# Editing an antibody Fv against phosphoribosyl-ATP pyrophosphatase

Target, phosphoribosyl-ATP pyrophosphatase from the Terrabacteria group: MLRELESIIQDRKTNPREGSYTTTLFNAGIHKISQKVGEEAVEVIVAALGQTRAEQIGELSDLFYHTFVLMAQLDLTLDDVEAELRKRHTR

Starting Fv, with heavy (HC) and light (LC) chains each numbered sequentially: VH: QVQLVQSGAEVKKPGASVKVSCKASGYTSRNYYMHWVRQAPGQGLEWVGQIEIRDGPTFYAQKFRGRVTMTRDTSISTAYMELSRLRSDDTAVYYCARSSAWDDSQRMDYWGRGTLVTVSS VL: QAVLTQPPSVSGAPGQRVTISCTGSSSNNLGGDYVHWYQQLPGTAPKLLIYGNSNRASGVPDRFSGSKSGTSASLAITGLQAEDEADYYCQSWDSSVNALVFGGGTQLTVL

Predicted complex (target, then binder):
């Protein structure tokens, strides 16, 4: 699912649609996208400290979504992140 | 469970304005669109526009631009639609309906019961 | 105005199969966009029935199915029951007018 989500977001970047939330983020640019990532990160903390499992999963999903929008804006891929994580984990 | 509770029926004269409310209850992410869809008596569904609840950006169907304003008050989980310069053909039931903000398919998974707005002279 | 064309009415006997078509106009050909279907029982708000062309919403019986091919989408109902008597609307995005659009609606009668 995460790779599929990445592909959907990248496709929306190259094929904009007026009325699309994802398009509004790309049109607004890096500062707005970064703000949304920070907001969702705070919501994850709030959910962890006092909300239900369903709410926690929802906020994490929102955080992953906005992080992938940020990555697409920066021309970074999930493969880039995995390569860095693998490098830190291998001997 | 998400529920959408709308304000009561309104009767207005031509040229007036109406403001309909839609209160969301039950926990959900605040990253959603509230859509407004109207249905004239005996007619089909017509999309009026949408508002992104967290940050407030709006997008209206071209037919309604200049007459409709959509707002929200996140502190009371309520969205609003105001339609001005009312005409008799604005008589309709006005529904609010939500979709996830990042769901590009824009499926409306929860609907209010509707608010009847009658415009008569 | 309706941009998506649906038959104004369809009918069937209990237990039979009916289909409801949703066809694009010159301004919306249903090309790359998802189609959603809504059921509206008499006197009630619309309810999501099928989303993303063919996925059933939660609680929807498997006798409801959706499909999309080219410029046309279809809602099929098998094992028709009296409770299926309702109005049905397709919905899609119309890139030519940058708006969500609904079909004109189809009144299903169960005889």
């Amino acid at each position: 699912m995460l790779r599929e989500l990445e592909s959907i977001i990248q496709d929306r970047k190259t094929n904009p649609r007026e009325g699309s939330y994802t398009t509004t983020l790309f049109n607004a640019g890096i500062h707005k996208i970064s703000q949304k990532v920070g907001e969702e990160a705070v919501e994850v903390i709030v959910a962890a400290l006092g909300q239900t499992r369903a709410e926690q999963i929802g906020e994490l999903s929102d955080l992953f979504y906005h992080t992938f929008v940020l990555m697409a804006q920066l021309d970074l891929t999930l493969d880039d992140v995995e390569a860095e994580l693998r490098k830190r984990h291998t001997r | 469970q998400v529920q959408l509770v709308q304000s009561g029926a309104e009767v207005k004269k031509p040229g007036a304005s109406v403001k309909v409310s839609c209160k969301a209850s039950g926990y959900t992410s605040r990253n959603y669109y509230m859509h407004w869809v109207r249905q004239a008596p005996g007619q089909g569904l017509e999309w009026v526009g949408q508002i992104e609840i967290r940050d407030g950006p709006t997008f209206y169907a071209q037919k309604f631009r200049g007459r409709v304003t959509m707002t929200r008050d996140t502190s009371i989980s309520t969205a609003y639609m105001e339609l001005s310069r009312l005409r008799s053909d604005d008589t309709a039931v006005y529904y609010c309906a939500r979709s996830s903000a990042w769901d590009d398919s824009q499926r409306m998974d929860y609907w209010g019961r509707g608010t009847l707005v009658t415009v008569s002279s | 105005q309706a941009v998506l064309t649906q038959p104004p009415s369809v009918s069937g006997a209990p237990g039979q199969r009916v289909t409801i078509s949703c066809t694009g106009s010159s301004s919306n050909n249903l090309g790359g966009d998802y189609v959603h279907w809504y059921q509206q029982l008499p006197g009630t708000a619309p309810k999501l029935l099928i989303y993303g062309n063919s996925n059933r919403a939660s609680g929807v019986p498997d006798r409801f199915s959706g499909s999309k091919s080219g410029t046309s989408a279809s809602l099929a109902i098998t094992g028709l029951q009296a409770e299926d008597e309702a109005d049905y609307y397709c919905q899609s995005w119309d890139s030519s007018v940058n708006a969500l659009v609904f079909g004109g609606g189809t009144q299903l009668t169960v005889l």

All structures and binding outcomes here are computational estimates, and none has been measured.

## The target's R17–G19 loop and the surface around Y21 and D62

Introducing HC Y27K + LC W93M is predicted to lower binding, so the starting design remains the incumbent. LC W93 rests against target R17 and E18, while HC Y27 only grazes target E55. Losing the broad indole ring may be costly, but the variant cannot be placed reliably and neither edit is tested alone.

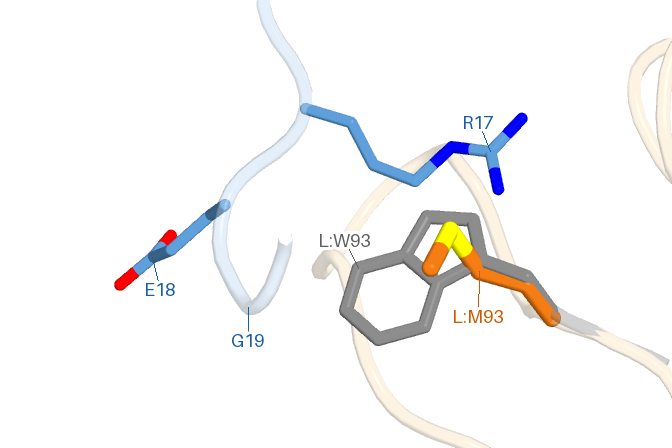
LC W93M laid onto the incumbent's pose near target R17, E18 and G19, with the old side chain gray, the new one orange and target residues blue. Here and below, any dashes link polar atoms that lie close in one sampled model; the text follows the consensus of the predictions, so the two can differ.

The predicted binding change for HC N31H + HC S99T + LC W93S is a decrease. In the incumbent, which stays, HC N31 hydrogen-bonds to target E40 and D62, and HC S99 has no lasting contact. Removing LC W93 again accompanies a loss, but an uncertain pose leaves the cause open.

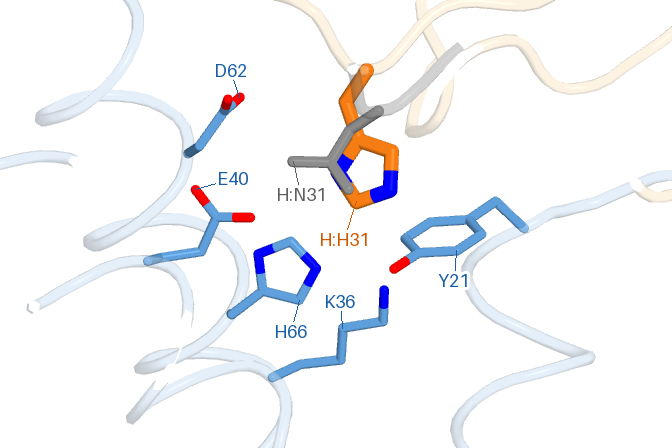
HC N31H near target Y21, K36, E40 and D62.

The computed call for HC S29N + HC A101W is essentially no change. In CDR-H3, tryptophan extends alanine's contact with target Y21 to Y65 and H66, while HC N29 gives up serine's hydrogen bond to target D62. The effects may cancel, and neither edit is kept.

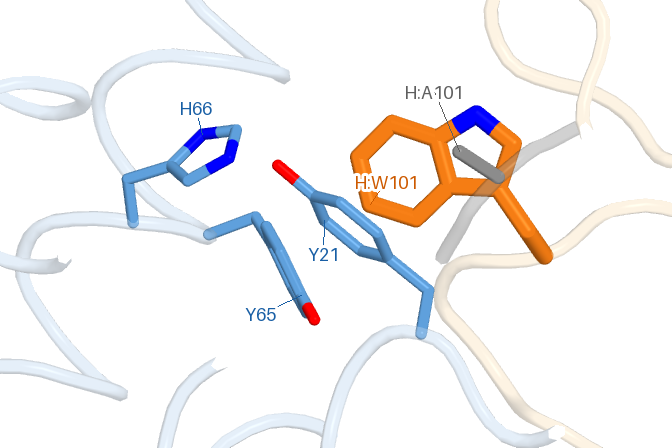
HC A101W with target Y21, Y65 and H66.

If HC N31D + HC Q106L is made, the Fv is expected to bind worse, and the incumbent stands. Aspartate brings a negative charge to a site facing target E40 and D62, and leucine cannot reproduce glutamine's hydrogen bond to the target G19 backbone. Both are plausible costs, though the variant has no dependable pose.

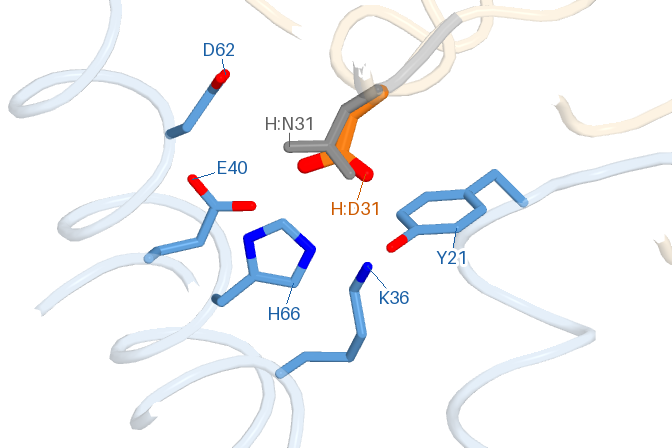
HC N31D laid onto the incumbent's pose near target K36, E40 and D62.

If you make HC N31Q alone, predicted binding stays about level, and the edit is set aside. The longer amide trades hydrogen bonds with target E40 and D62 for bonds with Y21 and K36, and also leans on Y21. This CDR-H1 site seems able to accept a neutral polar group that finds other partners.

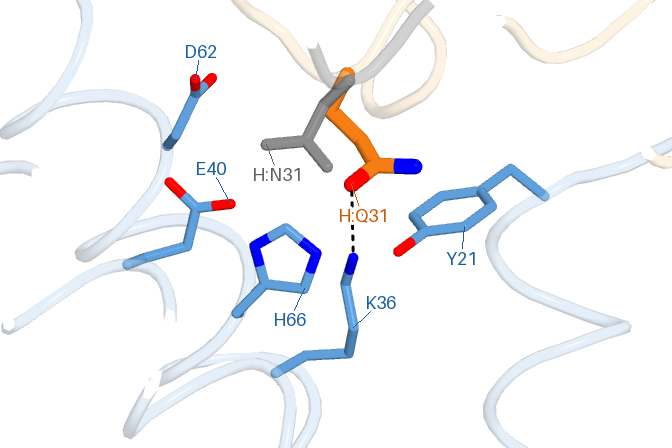
HC N31Q among target Y21, K36, E40 and D62.

## CDR-H3, its neighbors and target Y21, D62 and Y65

With HC W102I, modelled binding goes up, making this variant the incumbent. Tryptophan hydrogen-bonds to target D62 and lies against Y65. Isoleucine forfeits that bond but nestles against target Y21, D62 and Y65, and HC Q106 gains a hydrogen bond to target R17. A compact, branched side chain probably fits this spot better than a bulky ring.

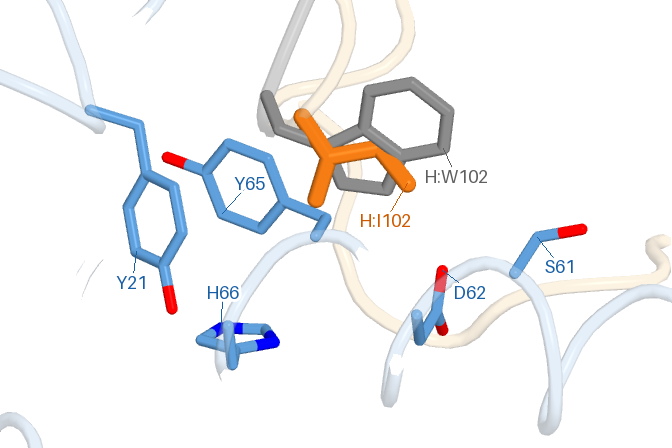
HC W102I with target Y21, D62 and Y65.

Introducing HC A101R + HC I102T is predicted to raise binding greatly, and both edits carry forward. Threonine is branched like isoleucine and still sits against target D62 and Y65, but its hydroxyl restores a hydrogen bond to D62. Arginine lies on target Y21, close to the like charge of K36. Elsewhere, HC T28 gains a hydrogen bond to target E55, and HC S29 loses its bond to target D62. Threonine's blend of shape and polarity is an appealing explanation, but this variant cannot divide the credit.

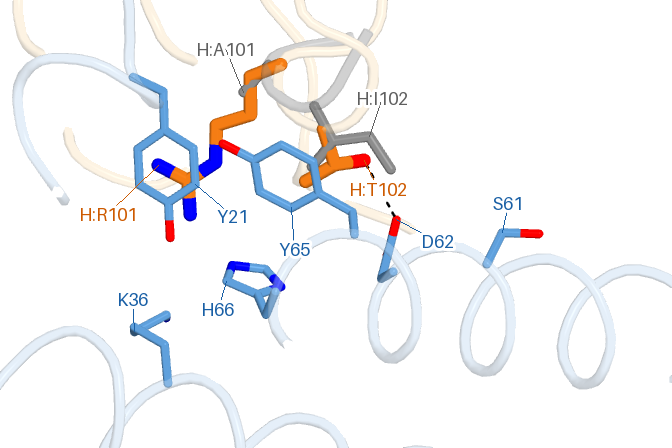
HC A101R + HC I102T with target Y21, K36, D62 and Y65.

The expected change for HC E52D + HC R101G + LC Y34F is a large drop in binding, so none is kept. Both shortened HC residues lose most of their contact with target Y21, and the bond from HC T28 to target E55 disappears. LC 34 meets target I8 with either ring. Thinner coverage of target Y21 may be responsible, perhaps along with glycine loosening CDR-H3.

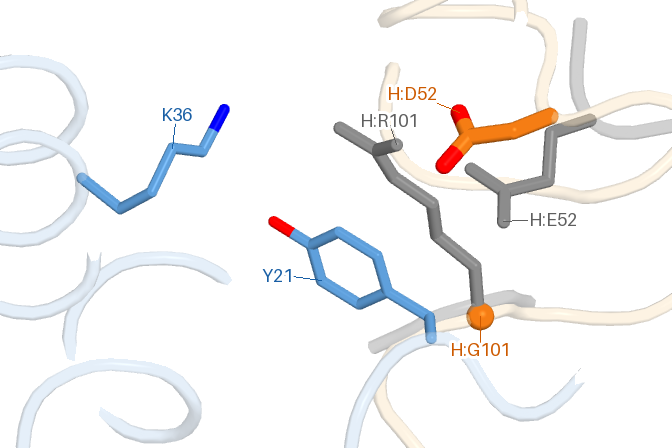
HC E52D + HC R101G near target Y21 and K36.

## The target's N-terminal helix and the Y21–K36 patch

The predicted call for HC D55E + LC G52Y is a loss, leaving the incumbent in place. Both original residues only skim the target. Glutamate now forms a salt bridge with target K36, and tyrosine reaches target M1 and I8. However, HC T102 loses its hydrogen bond and packing with target D62, suggesting that new contacts at the edges can unsettle the center.

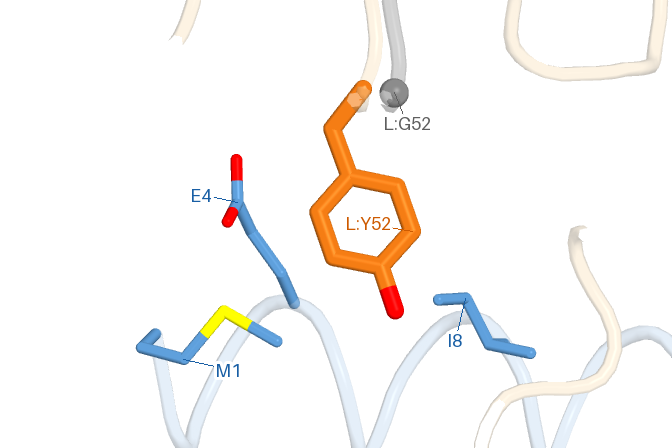
LC G52Y with target M1, E4 and I8.

If HC Y33K + HC D104I + LC G52M is made, the Fv is predicted to bind worse, and the variant is dropped. HC D104 forms a salt bridge with target R12 and hydrogen bonds with S20 and T22, whereas isoleucine offers only nonpolar contact with target I8 and Y65. Lysine loses the bonds from HC Y33 to the target backbone at G19 and Y21. Methionine's new contact with target M1 apparently cannot offset these polar losses.

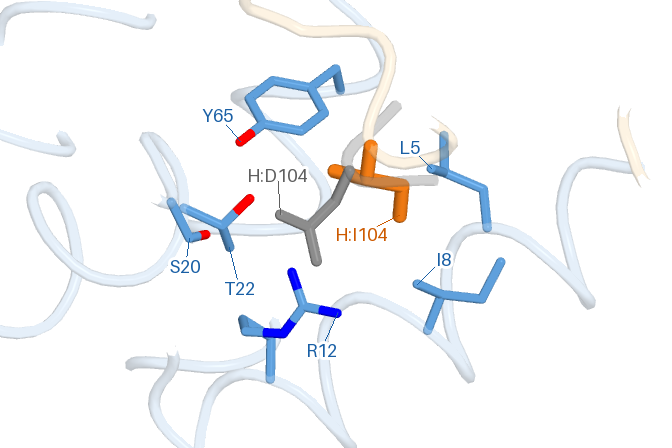
HC D104I with target I8, R12, S20, T22 and Y65.

If you make HC R101V, computed binding stays roughly put, and the incumbent keeps arginine. Valine still touches target Y21 without placing a positive charge near K36. HC D55 gains salt bridges to target K32 and K36, while LC Y34 loses its packing against target I8. Contact with target Y21 therefore seems more relevant at HC 101 than arginine's charge or length.

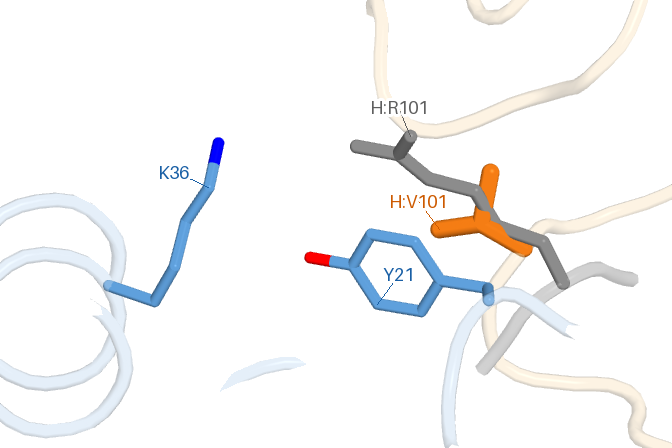
HC R101V near target Y21 and K36.

## The CDR-H1 and CDR-H3 loops

With HC T28E + HC R101M, predicted binding goes down, and the incumbent holds. Methionine preserves the contact with target Y21. Glutamate loses threonine's hydrogen bond and packing with target E55 and merely brushes E59. An acid probably suits this acidic stretch poorly, even though HC R30 gains salt bridges to target E40 and E59, but the two edits are not separated.

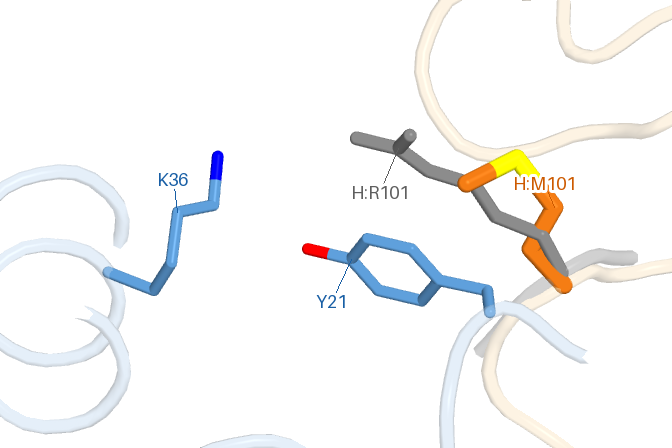
HC R101M near target Y21 and K36.

Introducing HC S29Y is expected to lower binding sharply, so serine stays. It has only a glancing contact with target D62, and tyrosine finds no stable partner. HC T28 loses its bond to target E55, and HC T102 its packing against target D62. The ring likely displaces CDR-H1, so a residue with little contact may still need to be small.

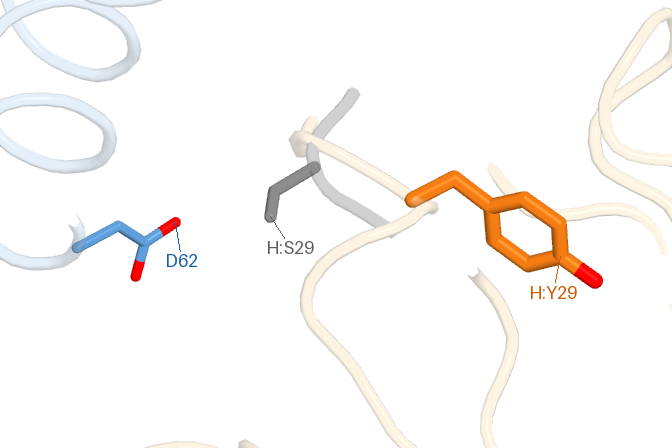
HC S29Y near target D62.

The modelled change for HC Y33I + HC R101K is a steep decrease in binding, and both are discarded. Lysine behaves much like arginine, lying on target Y21 near K36. Isoleucine loses tyrosine's backbone hydrogen bonds and makes no lasting contact in return. That points toward HC 33, although the edit is not isolated.

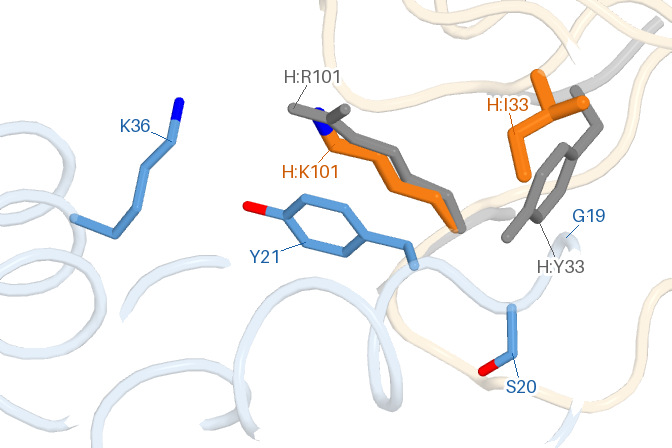
HC Y33I + HC R101K with target G19, S20, Y21 and K36.

## Target R12, R17 and the surroundings of Y21

The computed call for HC D104N is a loss, so aspartate remains. Asparagine keeps the contact with target I8 and the hydrogen bond to T22, but loses the R12 salt bridge and the S20 bond. Because the two side chains are nearly the same size, the negative charge is probably what counts.

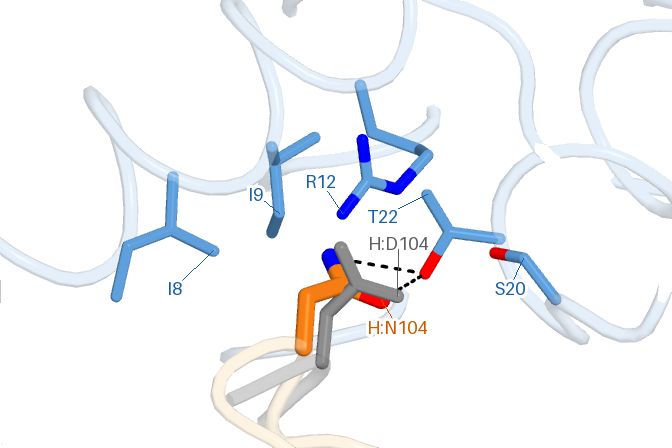
HC D104N with target I8, R12, S20 and T22.

If HC Y33F + HC E52D + HC R101V is made, the Fv is predicted to bind better, and this variant becomes the incumbent. Phenylalanine exchanges tyrosine's backbone bonds for packing against target Y21. Valine also rests on that ring, aspartate draws back from it, and HC D55 gains a salt bridge to target K36. Valine alone changes little, so the gain presumably involves the other edits or their combination. HC T102 loses its packing with target D62 here too, so that contact is unlikely to explain the earlier losses by itself.

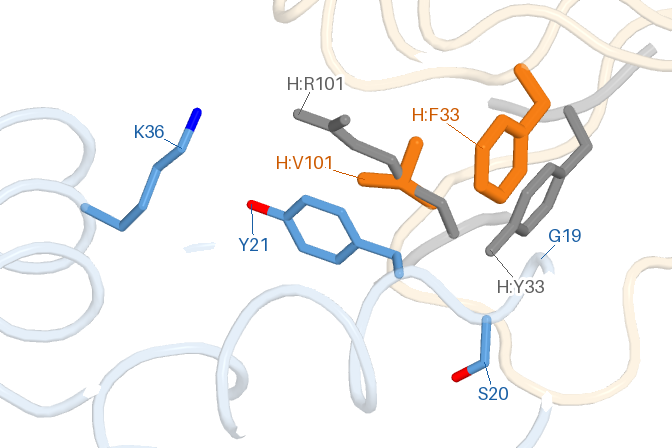
HC Y33F + HC R101V with target G19, S20, Y21 and K36.

If you make HC D104G + LC D33Q, predicted binding falls steeply, and the incumbent is retained. Glycine loses the salt bridge to target R12 and most of the contact with I8, while glutamine loses the bridge to target R17. Leaving both arginines without these acidic partners is the likely cost, though each edit's share is unknown.

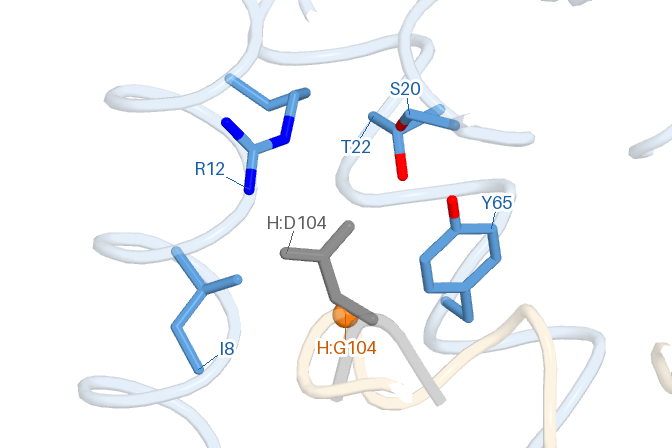
HC D104G with target I8, R12, S20 and T22.

With HC N31M + HC D55Y + LC W93Y, expected binding goes far down, and none of the edits is kept. Methionine lies against target Y21 and D62 but lacks asparagine's hydrogen bonds to E40 and D62. HC Y55 touches target Y21 and replaces the K36 salt bridge with a hydrogen bond, while LC Y93 still meets target R17. HC F33 also loses its packing with target Y21, HC R54 its bridge to target E43, and HC T102 its bond to target D62. The added bulk appears to disrupt a largely polar network.

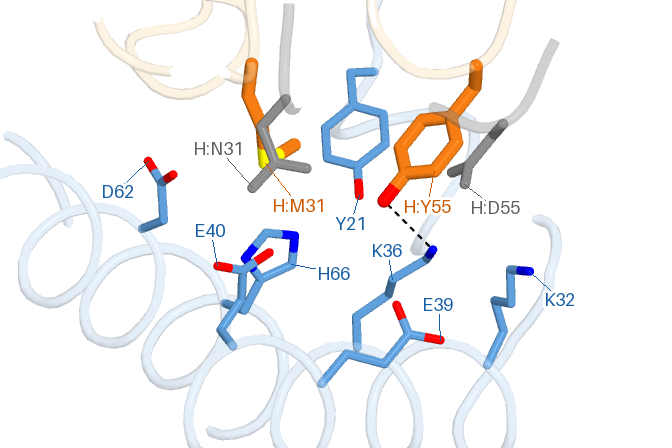
HC N31M + HC D55Y with target Y21, K36, E40 and D62.

## The whole interface

The best design carries HC Y33F + HC E52D + HC A101V + HC W102T relative to the start and is predicted to bind far better, with a confidently modelled interface.

Final Fv: VH: QVQLVQSGAEVKKPGASVKVSCKASGYTSRNYFMHWVRQAPGQGLEWVGQIDIRDGPTFYAQKFRGRVTMTRDTSISTAYMELSRLRSDDTAVYYCARSSVTDDSQRMDYWGRGTLVTVSS VL: QAVLTQPPSVSGAPGQRVTISCTGSSSNNLGGDYVHWYQQLPGTAPKLLIYGNSNRASGVPDRFSGSKSGTSASLAITGLQAEDEADYYCQSWDSSVNALVFGGGTQLTVL

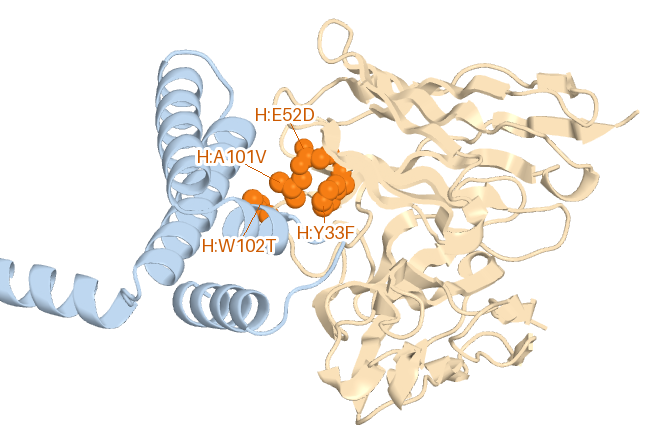
The final complex, with the target pale blue, the binder pale orange and side chains that differ from the start as orange spheres.

The predictions favor compact packing around target Y21 and Y65. At HC 102 they prefer a small branched residue to tryptophan, with threonine also hydrogen-bonding to target D62. At HC 101, valine and arginine serve about equally against target Y21, and the best designs keep an aromatic ring at HC 33.

Around this center, they favor matched charges: HC D104 with target R12, LC D33 with target R17, HC D55 with target K36, and HC R54 with target E40 and E43. Only the first pairing is tested by a single edit. Neutral polar groups at HC 28 and HC 31 suit the target's acidic surface, while HC Q50, HC F59 and LC W93 hold its R17–G19 loop.

The predictions argue most directly against a bulky ring at HC 29 and against neutralizing HC D104. Combined edits also caution against acids at HC 28 or HC 31, glycine at HC 101, and replacing LC W93.